# Side-chain chemistry at the surface of a NUMOD4 domain-containing protein

How does a small protein grip a surface that is both oily and polar? This site on a NUMOD4 domain-containing protein from the Terrabacteria group mixes aromatic and aliphatic side chains with hydroxyls, amides and charges. A binder must cover the nonpolar parts while compensating any polar group it takes away from water.

All structures and outcomes here are computed rather than measured, so read every binding effect as a prediction.

Target sequence: MNYIKDKEKWKLIKGYEDFYEISNFGRVRSLDRLTNNSVGTFVRKGKMLKPSINRSGYKFVLLTDGNKNRKLEKIHRLVALNFIDNPLSKPFVNHIDGDKLNNKVGNLEWCTPLENTTHAIENKLFVPSQHCRKGRIIRKVGMYSKDGEHLKTFDTCKSAAQFVGTDSKTIIKVCNGYRNYKSAKGYKWKYI

The starting 64-residue minibinder, our first running best: PSFERVVREARRQNPQYDPDLIRMAARILYQNVLDERSDYVDEMSLQEFVEYTRDVAEEELRLQ

The predicted pose of the binder on its target:
């Protein structure tokens, strides 16, 4: 039970101080602003921005600065830039729990490309292409029910295959998403 | 630098390691940089990529 909860705090986004705020929960909102049209000057009310998710799984928003330049900004980077000191000037921001949708400040840390890569490897977040990784890397394998419930973890695809009575290549194909291999022996299989 | 240039130089500097391991490590690192910040590929020097590739390869061996 997590009975201590942080309150949401809002900061003006560096580089967009007249236009947007970001919260320690990873939410972005526009500020109220004066705007002009053919009729006159009005207050345009601020709104919560709805983030998009890119192909790599990162949340992003489209922000417009005072020069009408539009830029795609990744939310985890905005949170880190505005809430987390970076005295070593590290270039990447890591999701500590591996969930790229969890952009709360407590789940983020500045990191180097090496640290980010080794974290992904250690937590089995990287899914390599079949050309680059066929049979070369020993990864833990999760056995899941058809409903997605995690049932058991194995140190290797070979040990998983031995347990359920199949070929390790079959488990590897399911884990890699090869063609129509969606399950094996009635279970779903994912690298961990 | 290009992925293939990183692989060639990382193999040259690390003949003690399986060249397929080096390529795998380079692929993992290079793809992760592209996914996180595609612009940062050009900010990293070839030598930085090579040193990080070696470190990733050593981490892969450690985890076996």
């Amino acid at each position: 039970m997590n009975y201590i909860k942080d309150k949401e705090k809002w900061k003006l986004i560096k580089g967009y101080e007249d236009f947007y705020e970001i919260s320690n929960f990873g939410r972005v909102r526009s500020l109220d602003r004066l705007t002009n049209n053919s009729v006159g000057t009005f207050v345009r009310k601020g709104k919560m921005l709805k983030p998009s998710i890119n192909r790599s799984g990162y949340k992003f928003v489209l922000l417009t600065d005072g020069n009408k330049n539009r830029k795609l900004e990744k939310i985890h980077r905005l949170v880190a830039l505005n809430f987390i000191d970076n005295p070593l000037s590290k270039p990447f921001v890591n999701h500590i729990d591996g969930d790229k949708l969890n952009n709360k400040v407590g789940n983020l840390e500045w990191c180097t490309p090496l640290e980010n890569t080794t974290h992904a490897i250690e937590n089995k977040l990287f899914v390599p292409s079949q050309h680059c990784r066929k049979g070369r890397i020993i990864r833990k394998v999760g056995m899941y029910s058809k409903d997605g419930e995690h049932l058991k973890t194995f140190d290797t695809c070979k040990s998983a295959a031995q347990f359920v009575g199949t070929d390790s290549k079959t488990i590897i194909k399911v884990c890699n998403g090869y063609r129509n291999y969606k399950s094996a022996k009635g279970y779903k299989w994912k690298y961990i | 630098p290009s992925f293939e240039r990183v692989v060639r130089e990382a193999r040259r500097q690390n003949p003690q390691y399986d060249p397929d391991l080096i390529r795998m490590a380079a692929r993992i690192l290079y793809q992760n940089v592209l996914d996180e910040r595609s612009d940062y590929v050009d900010e990293m020097s070839l030598q930085e990529f090579v040193e990080y590739t070696r470190d990733v390869a050593e981490e892969e061996l450690r985890l076996q």

## 1. Leucine 29 to threonine

Q: Binder Leu29, in helix 2, rests against target Pro113. Would threonine make the binder better?

A: Probably not; it looks worse, and no reliable bound arrangement emerges. Shorter and more polar, threonine likely covers the proline ring less well. Leucine stays.

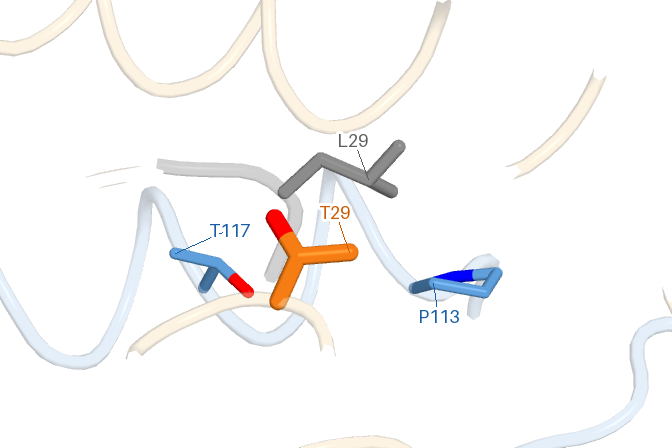
Leucine 29 to threonine near target Pro113 and Thr117, with the old side chain gray, the new one orange and target residues blue. The close-ups each come from a single predicted structure, whose polar contacts are dashed; only those that persist from model to model count as bonds in the text.

## 2. Valine 56 to threonine

Q: Binder Val56, in helix 4, touches target Thr117. What would you expect threonine to do to binding?

A: Probably weaken it, and the binder's placement becomes uncertain. The two side chains have similar shapes, so the likely cost is putting a hydroxyl where a methyl sat. We keep valine.

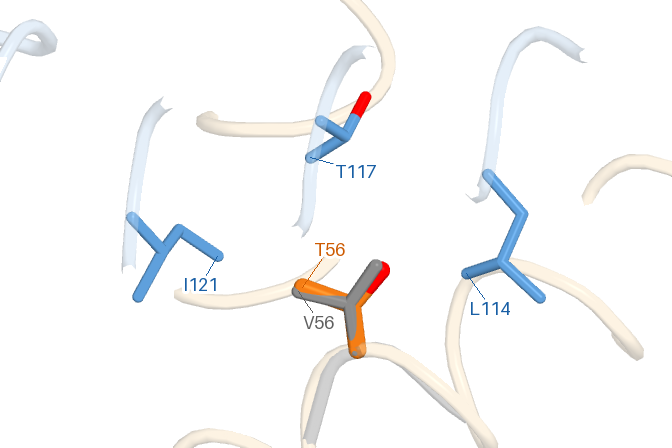
Valine 56 to threonine, overlaid on the earlier pose, with target Leu114, Thr117 and Ile121.

## 3. Arginine 27 to glycine

Q: Binder Arg27, in helix 2, has no consistent target partner. In your view, does glycine help the binder stick?

A: No, predicted binding stays roughly where it was. The binder shifts, and Gly27 grazes target Cys132 and Ile137. Binder Phe3, Tyr30 and Gln31 also reach that isoleucine, while binder Val56 leaves target Thr117. Gains and losses may cancel, and the replacement is not kept.

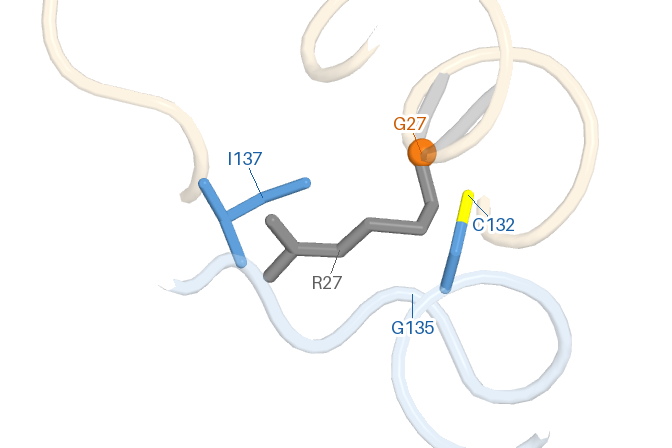
Arginine 27 to glycine, with the old binder overlaid on the new pose, near target Cys132, Gly135 and Ile137.

## 4. Methionine 24 to glutamate

Q: Binder Met24, in helix 2, lies against target Cys132. Is the glutamate variant worse than the running best?

A: No, it is predicted to bind about the same. The binder moves, Glu24 finds no lasting partner, and binder Arg62 loses its salt bridge to target Glu122. Neither lost contact seems essential, but methionine remains.

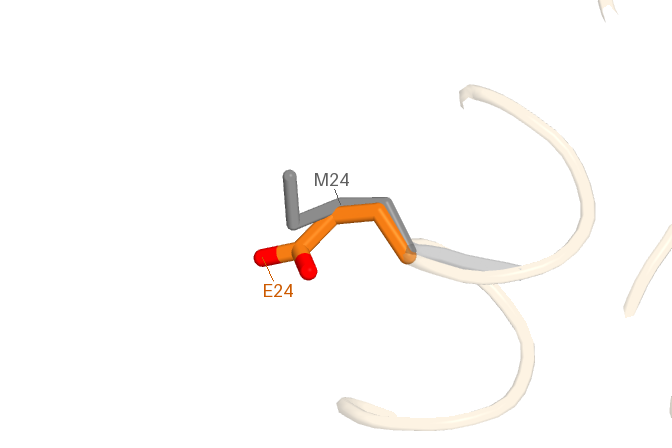
Methionine 24 to glutamate, with the old binder overlaid on the new pose and no target residue near enough to draw.

## 5. Glutamate 36 to tryptophan

Q: Binder Glu36, in helix 2, hydrogen-bonds to target Tyr58, His76 and the Val93 backbone. It also touches target Phe92 and bonds through its own backbone to target Lys74. Does tryptophan tighten or loosen the modelled complex?

A: It loosens the complex, leaving no dependable docking. A bulky indole presumably cannot replace a carboxylate that accepts several hydrogen bonds. Glutamate stays.

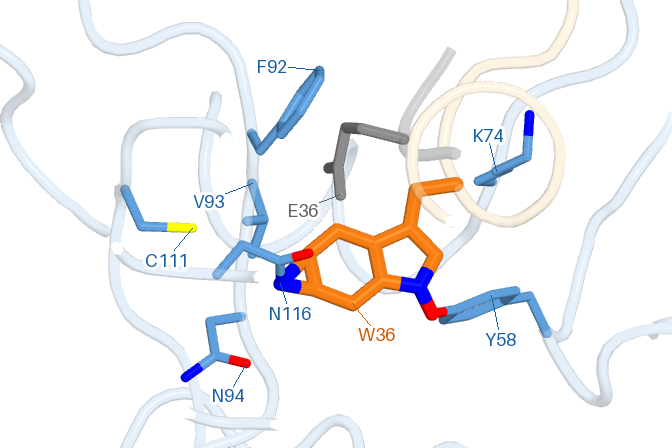
Glutamate 36 to tryptophan among target Tyr58, Lys74, Phe92, Val93, Asn94, Cys111 and Asn116.

## 6. Arginine 37 to tyrosine

Q: Binder Arg37, in a loop, hydrogen-bonds to the backbone of target Pro91 and lies against target Phe92 and the similarly charged Arg77. Would tyrosine make the binder better?

A: Probably not; it looks worse, with no clear binding position. Arginine's reach and hydrogen bond may outweigh the charge repulsion. We keep it.

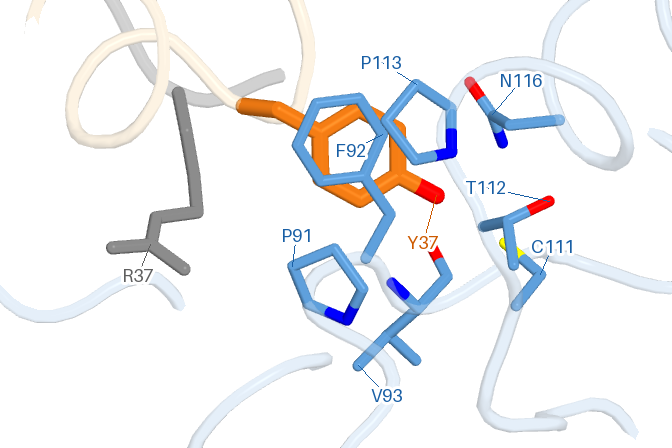
Arginine 37 to tyrosine, overlaid on the earlier pose, with target residues including Pro91, Phe92 and Pro113.

## 7. Asparagine 32 to threonine

Q: Binder Asn32, in helix 2, hydrogen-bonds to target Asn116 and Thr117. What, if anything, should threonine do to binding?

A: It is expected to weaken it, and the bound geometry becomes doubtful. Threonine is polar too, but probably cannot span both partners as the longer amide does. Asparagine remains.

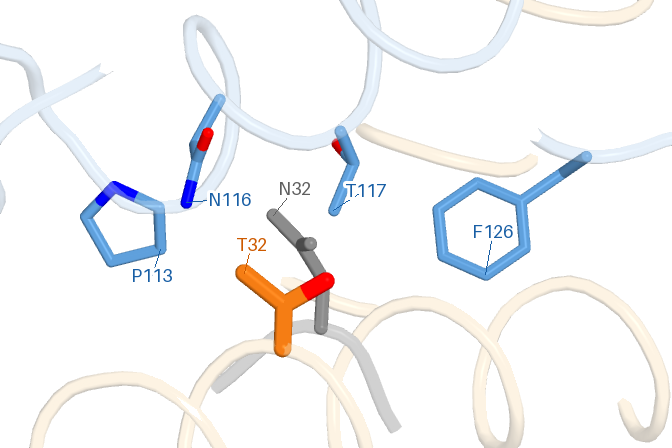
Asparagine 32 to threonine beside target Pro113, Asn116, Thr117 and Phe126.

## 8. Aspartate 55 to glutamine

Q: Binder Asp55, in helix 4, touches target Leu114. Does glutamine make the binder stick better?

A: Yes, predicted binding improves, and this variant becomes the running best. The binder shifts, with Gln55 against the same leucine. A longer, neutral side chain plausibly suits that nonpolar neighbour and also favors a helix more than aspartate does.

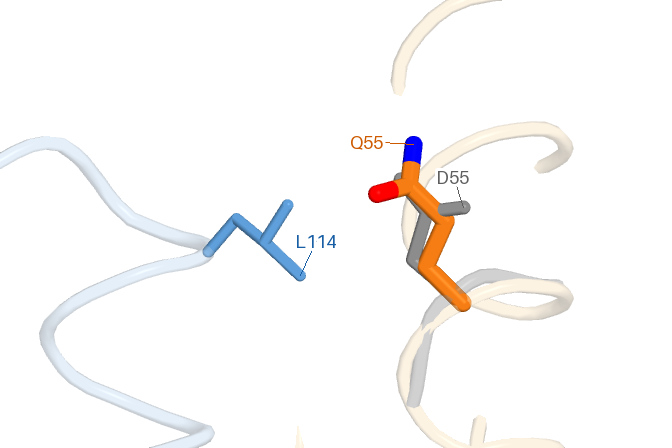
Aspartate 55 to glutamine beside target Leu114.

## 9. Leucine 63 to methionine

Q: Binder Leu63, in helix 4, now contacts target Ile121 and Glu122. Is the methionine variant worse than the running best?

A: Yes, it is predicted to bind far worse and cannot be placed reliably. Leucine's branched, less flexible shape may matter, though the contacts do not explain so large a loss. Leucine stays.

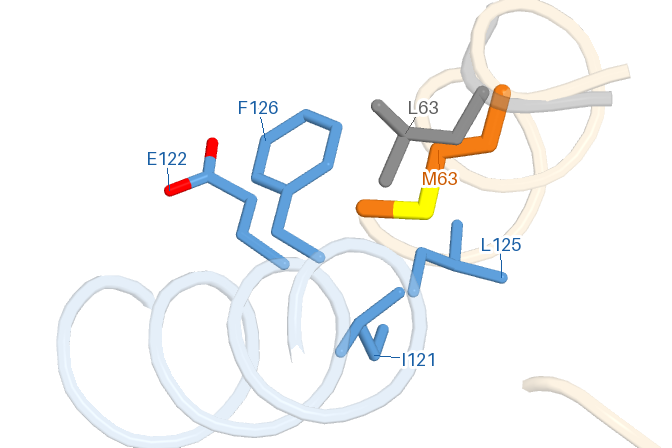
Leucine 63 to methionine, overlaid on the earlier pose, with target Ile121, Glu122, Leu125 and Phe126.

## 10. Arginine 37 to isoleucine

Q: Binder Arg37 still meets target Arg77, Phe92 and the Pro91 backbone. In the model, does isoleucine tighten or loosen the complex?

A: It loosens it greatly, and no trustworthy arrangement appears. Both an aromatic and an aliphatic replacement fall short, suggesting that arginine's long, hydrogen-bonding side chain matters more than added nonpolar surface. Arginine remains.

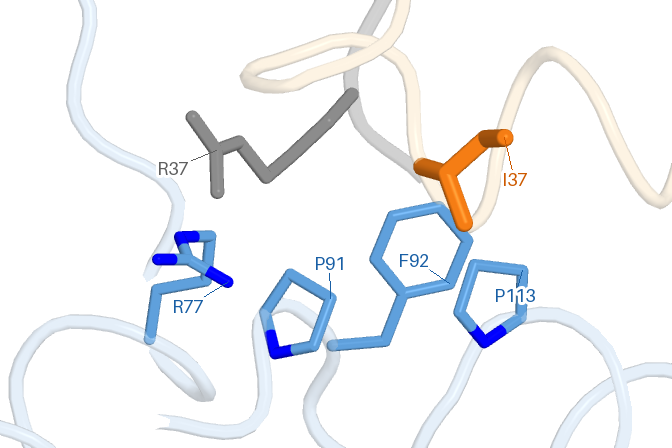
Arginine 37 to isoleucine, overlaid on the earlier pose, with target Arg77, Pro91, Phe92 and Pro113.

## 11. Glutamate 36 to alanine

Q: Binder Glu36 retains its hydrogen bonds and presses against target His76 and Phe92. Would alanine make the binder better?

A: Probably not; it looks far worse, and its docking is unresolved. Alanine is too small to crowd the site, which points to lost side-chain interactions as the cost. We keep glutamate.

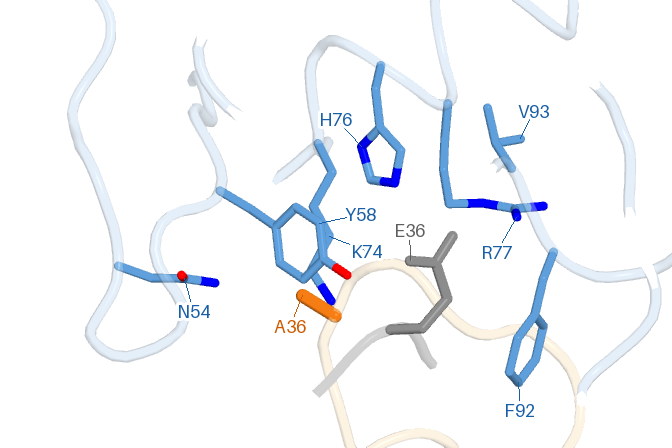
Glutamate 36 to alanine, overlaid on the earlier pose, with target residues including Tyr58, His76, Phe92 and Val93.

## 12. Glutamate 36 to isoleucine

Q: Binder Glu36 combines polar bonds with packing against target His76 and Phe92. What would you expect of isoleucine here?

A: Much weaker predicted binding, with no convincing placement. Hydrocarbon bulk apparently cannot make up for the carboxylate's hydrogen bonds. The running best stands.

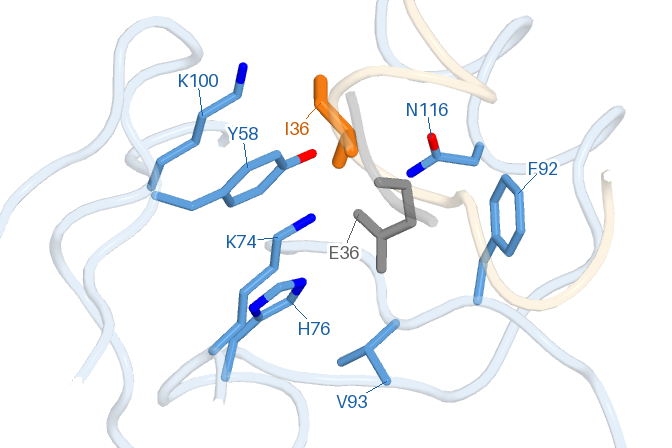
Glutamate 36 to isoleucine, overlaid on the earlier pose, with target residues including Tyr58, Lys74, His76 and Phe92.

## 13. Arginine 27 to methionine

Q: Binder Arg27 still lacks a regular target contact. Would you say methionine helps the binder stick?

A: No, computed binding stays about level. The binder shifts, but Met27 finds no steady partner either, so this position seems to contribute little. The replacement is not carried forward.

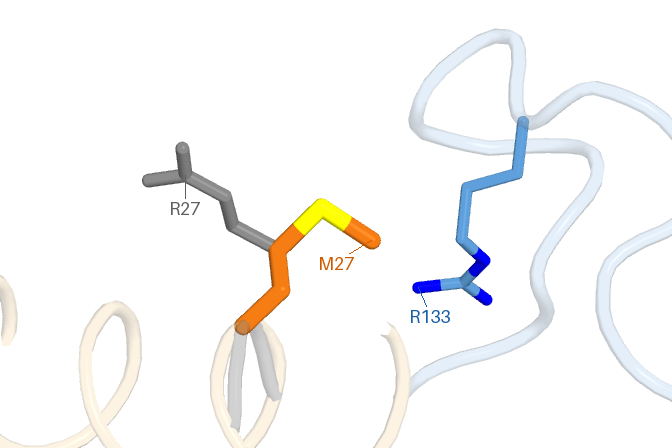
Arginine 27 to methionine, with the old binder overlaid on the new pose, near target Arg133.

## 14. Tyrosine 52 to threonine

Q: Binder Tyr52, in helix 4, lies against target Pro113 and Leu114. Does threonine leave the binder worse than the running best?

A: No, it is predicted to bind far better and becomes the running best, retaining Gln55. The binder repositions, and Thr52 touches only target Leu114. Removing the large ring may let the surfaces settle together, although the contacts alone do not explain the gain.

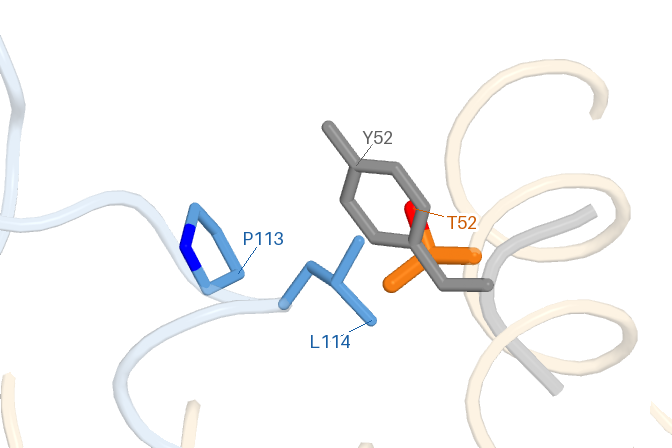
Tyrosine 52 to threonine beside target Pro113 and Leu114.

## 15. Valine 56 to phenylalanine

Q: Binder Val56 still rests on target Thr117. Does phenylalanine tighten or loosen the modelled complex?

A: It loosens it greatly. Phe56 reaches target Leu114, Thr117 and Ile121, but the binder shifts: its Glu59 leaves target Thr118 and Glu122, and its Glu60 leaves target Ile121. The ring probably wedges the helix away. With the threonine result, this suggests a position suited to something small and nonpolar. Valine stays.

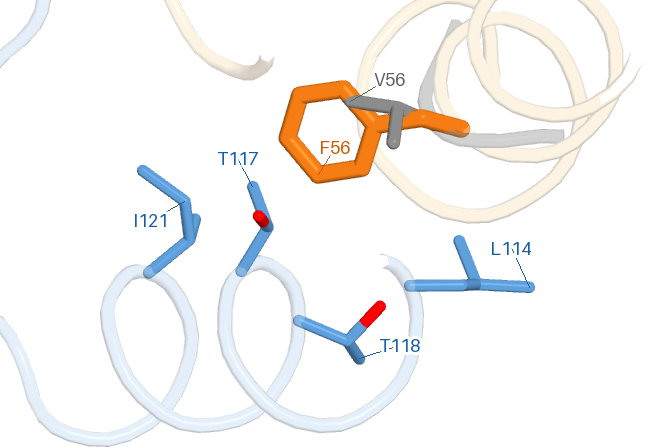
Valine 56 to phenylalanine among target Leu114, Thr117, Thr118 and Ile121.

## 16. Glutamate 36 to valine

Q: Binder Glu36 still bonds to target Tyr58, Lys74, His76 and Val93 and touches Phe92. Would valine make the binder better?

A: Probably not; it looks far worse, without a well-defined complex. Like tryptophan, alanine and isoleucine, valine lacks the carboxylate, the likely common cause. Glutamate remains.

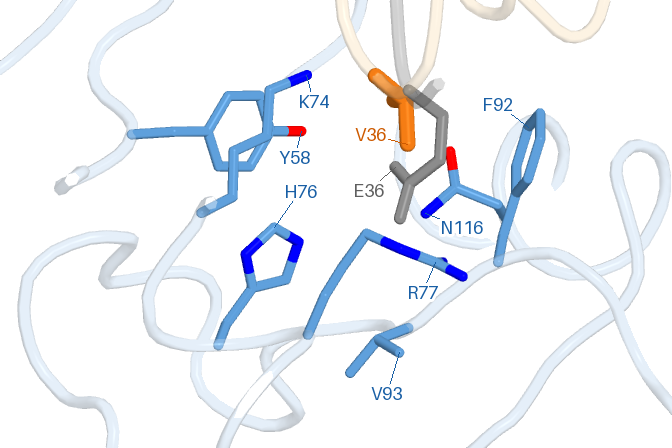
Glutamate 36 to valine among target Tyr58, Lys74, His76, Arg77, Phe92, Val93 and Asn116.

## 17. Glutamate 59 to valine

Q: Binder Glu59, in helix 4, touches target Thr118 and sits near target Glu122, also negative. What would you expect valine to do to binding?

A: It is predicted to strengthen it, and the replacement is kept. Val59 still touches target Thr118, so the gain likely comes from removing repulsion while preserving packing.

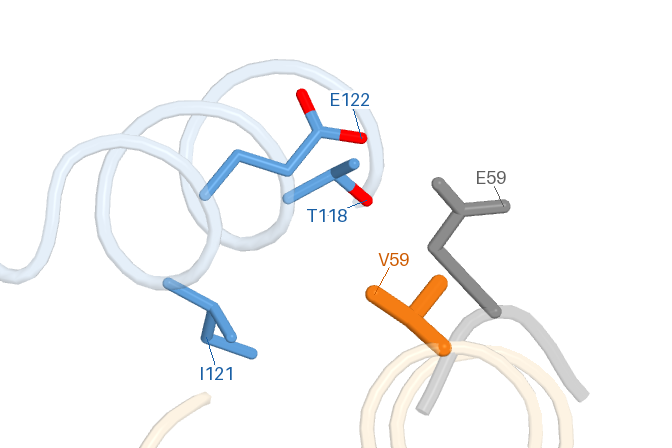
Glutamate 59 to valine beside target Thr118, Ile121 and Glu122.

## What this target wants from a binder

The best design overall combines aspartate 55 to glutamine, tyrosine 52 to threonine and glutamate 59 to valine. It is predicted to bind far better than the start, with a confidently modelled interface.

Final sequence: PSFERVVREARRQNPQYDPDLIRMAARILYQNVLDERSDYVDEMSLQEFVETTRQVAEVELRLQ

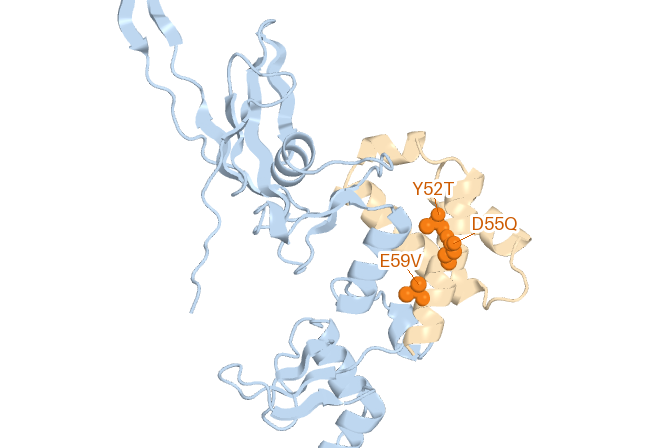
The final complex, with the target pale blue, the binder pale orange and side chains that differ from the start as orange spheres.

In binder helix 2 and the following loop, the predictions favor specific polar groups. These are a carboxylate at 36 for target Tyr58 and His76, an amide at 32 for target Asn116 and Thr117, and arginine at 37 for target Phe92 and the Pro91 backbone. Nearby, they favor leucine at 29 against target Pro113. Binder positions 24 and 27 tolerate the replacements tried.

Along binder helix 4, the predictions favor neutral side chains of modest size at the positions tested: Thr52 and Gln55 against target Leu114, Val56 against target Thr117, Val59 against target Thr118, and Leu63 against target Ile121 and Glu122. They argue against large rings at 52 and 56, threonine at 29 or 56, methionine at 63, a negative charge at 59, and giving up the hydrogen bonds at 32, 36 and 37.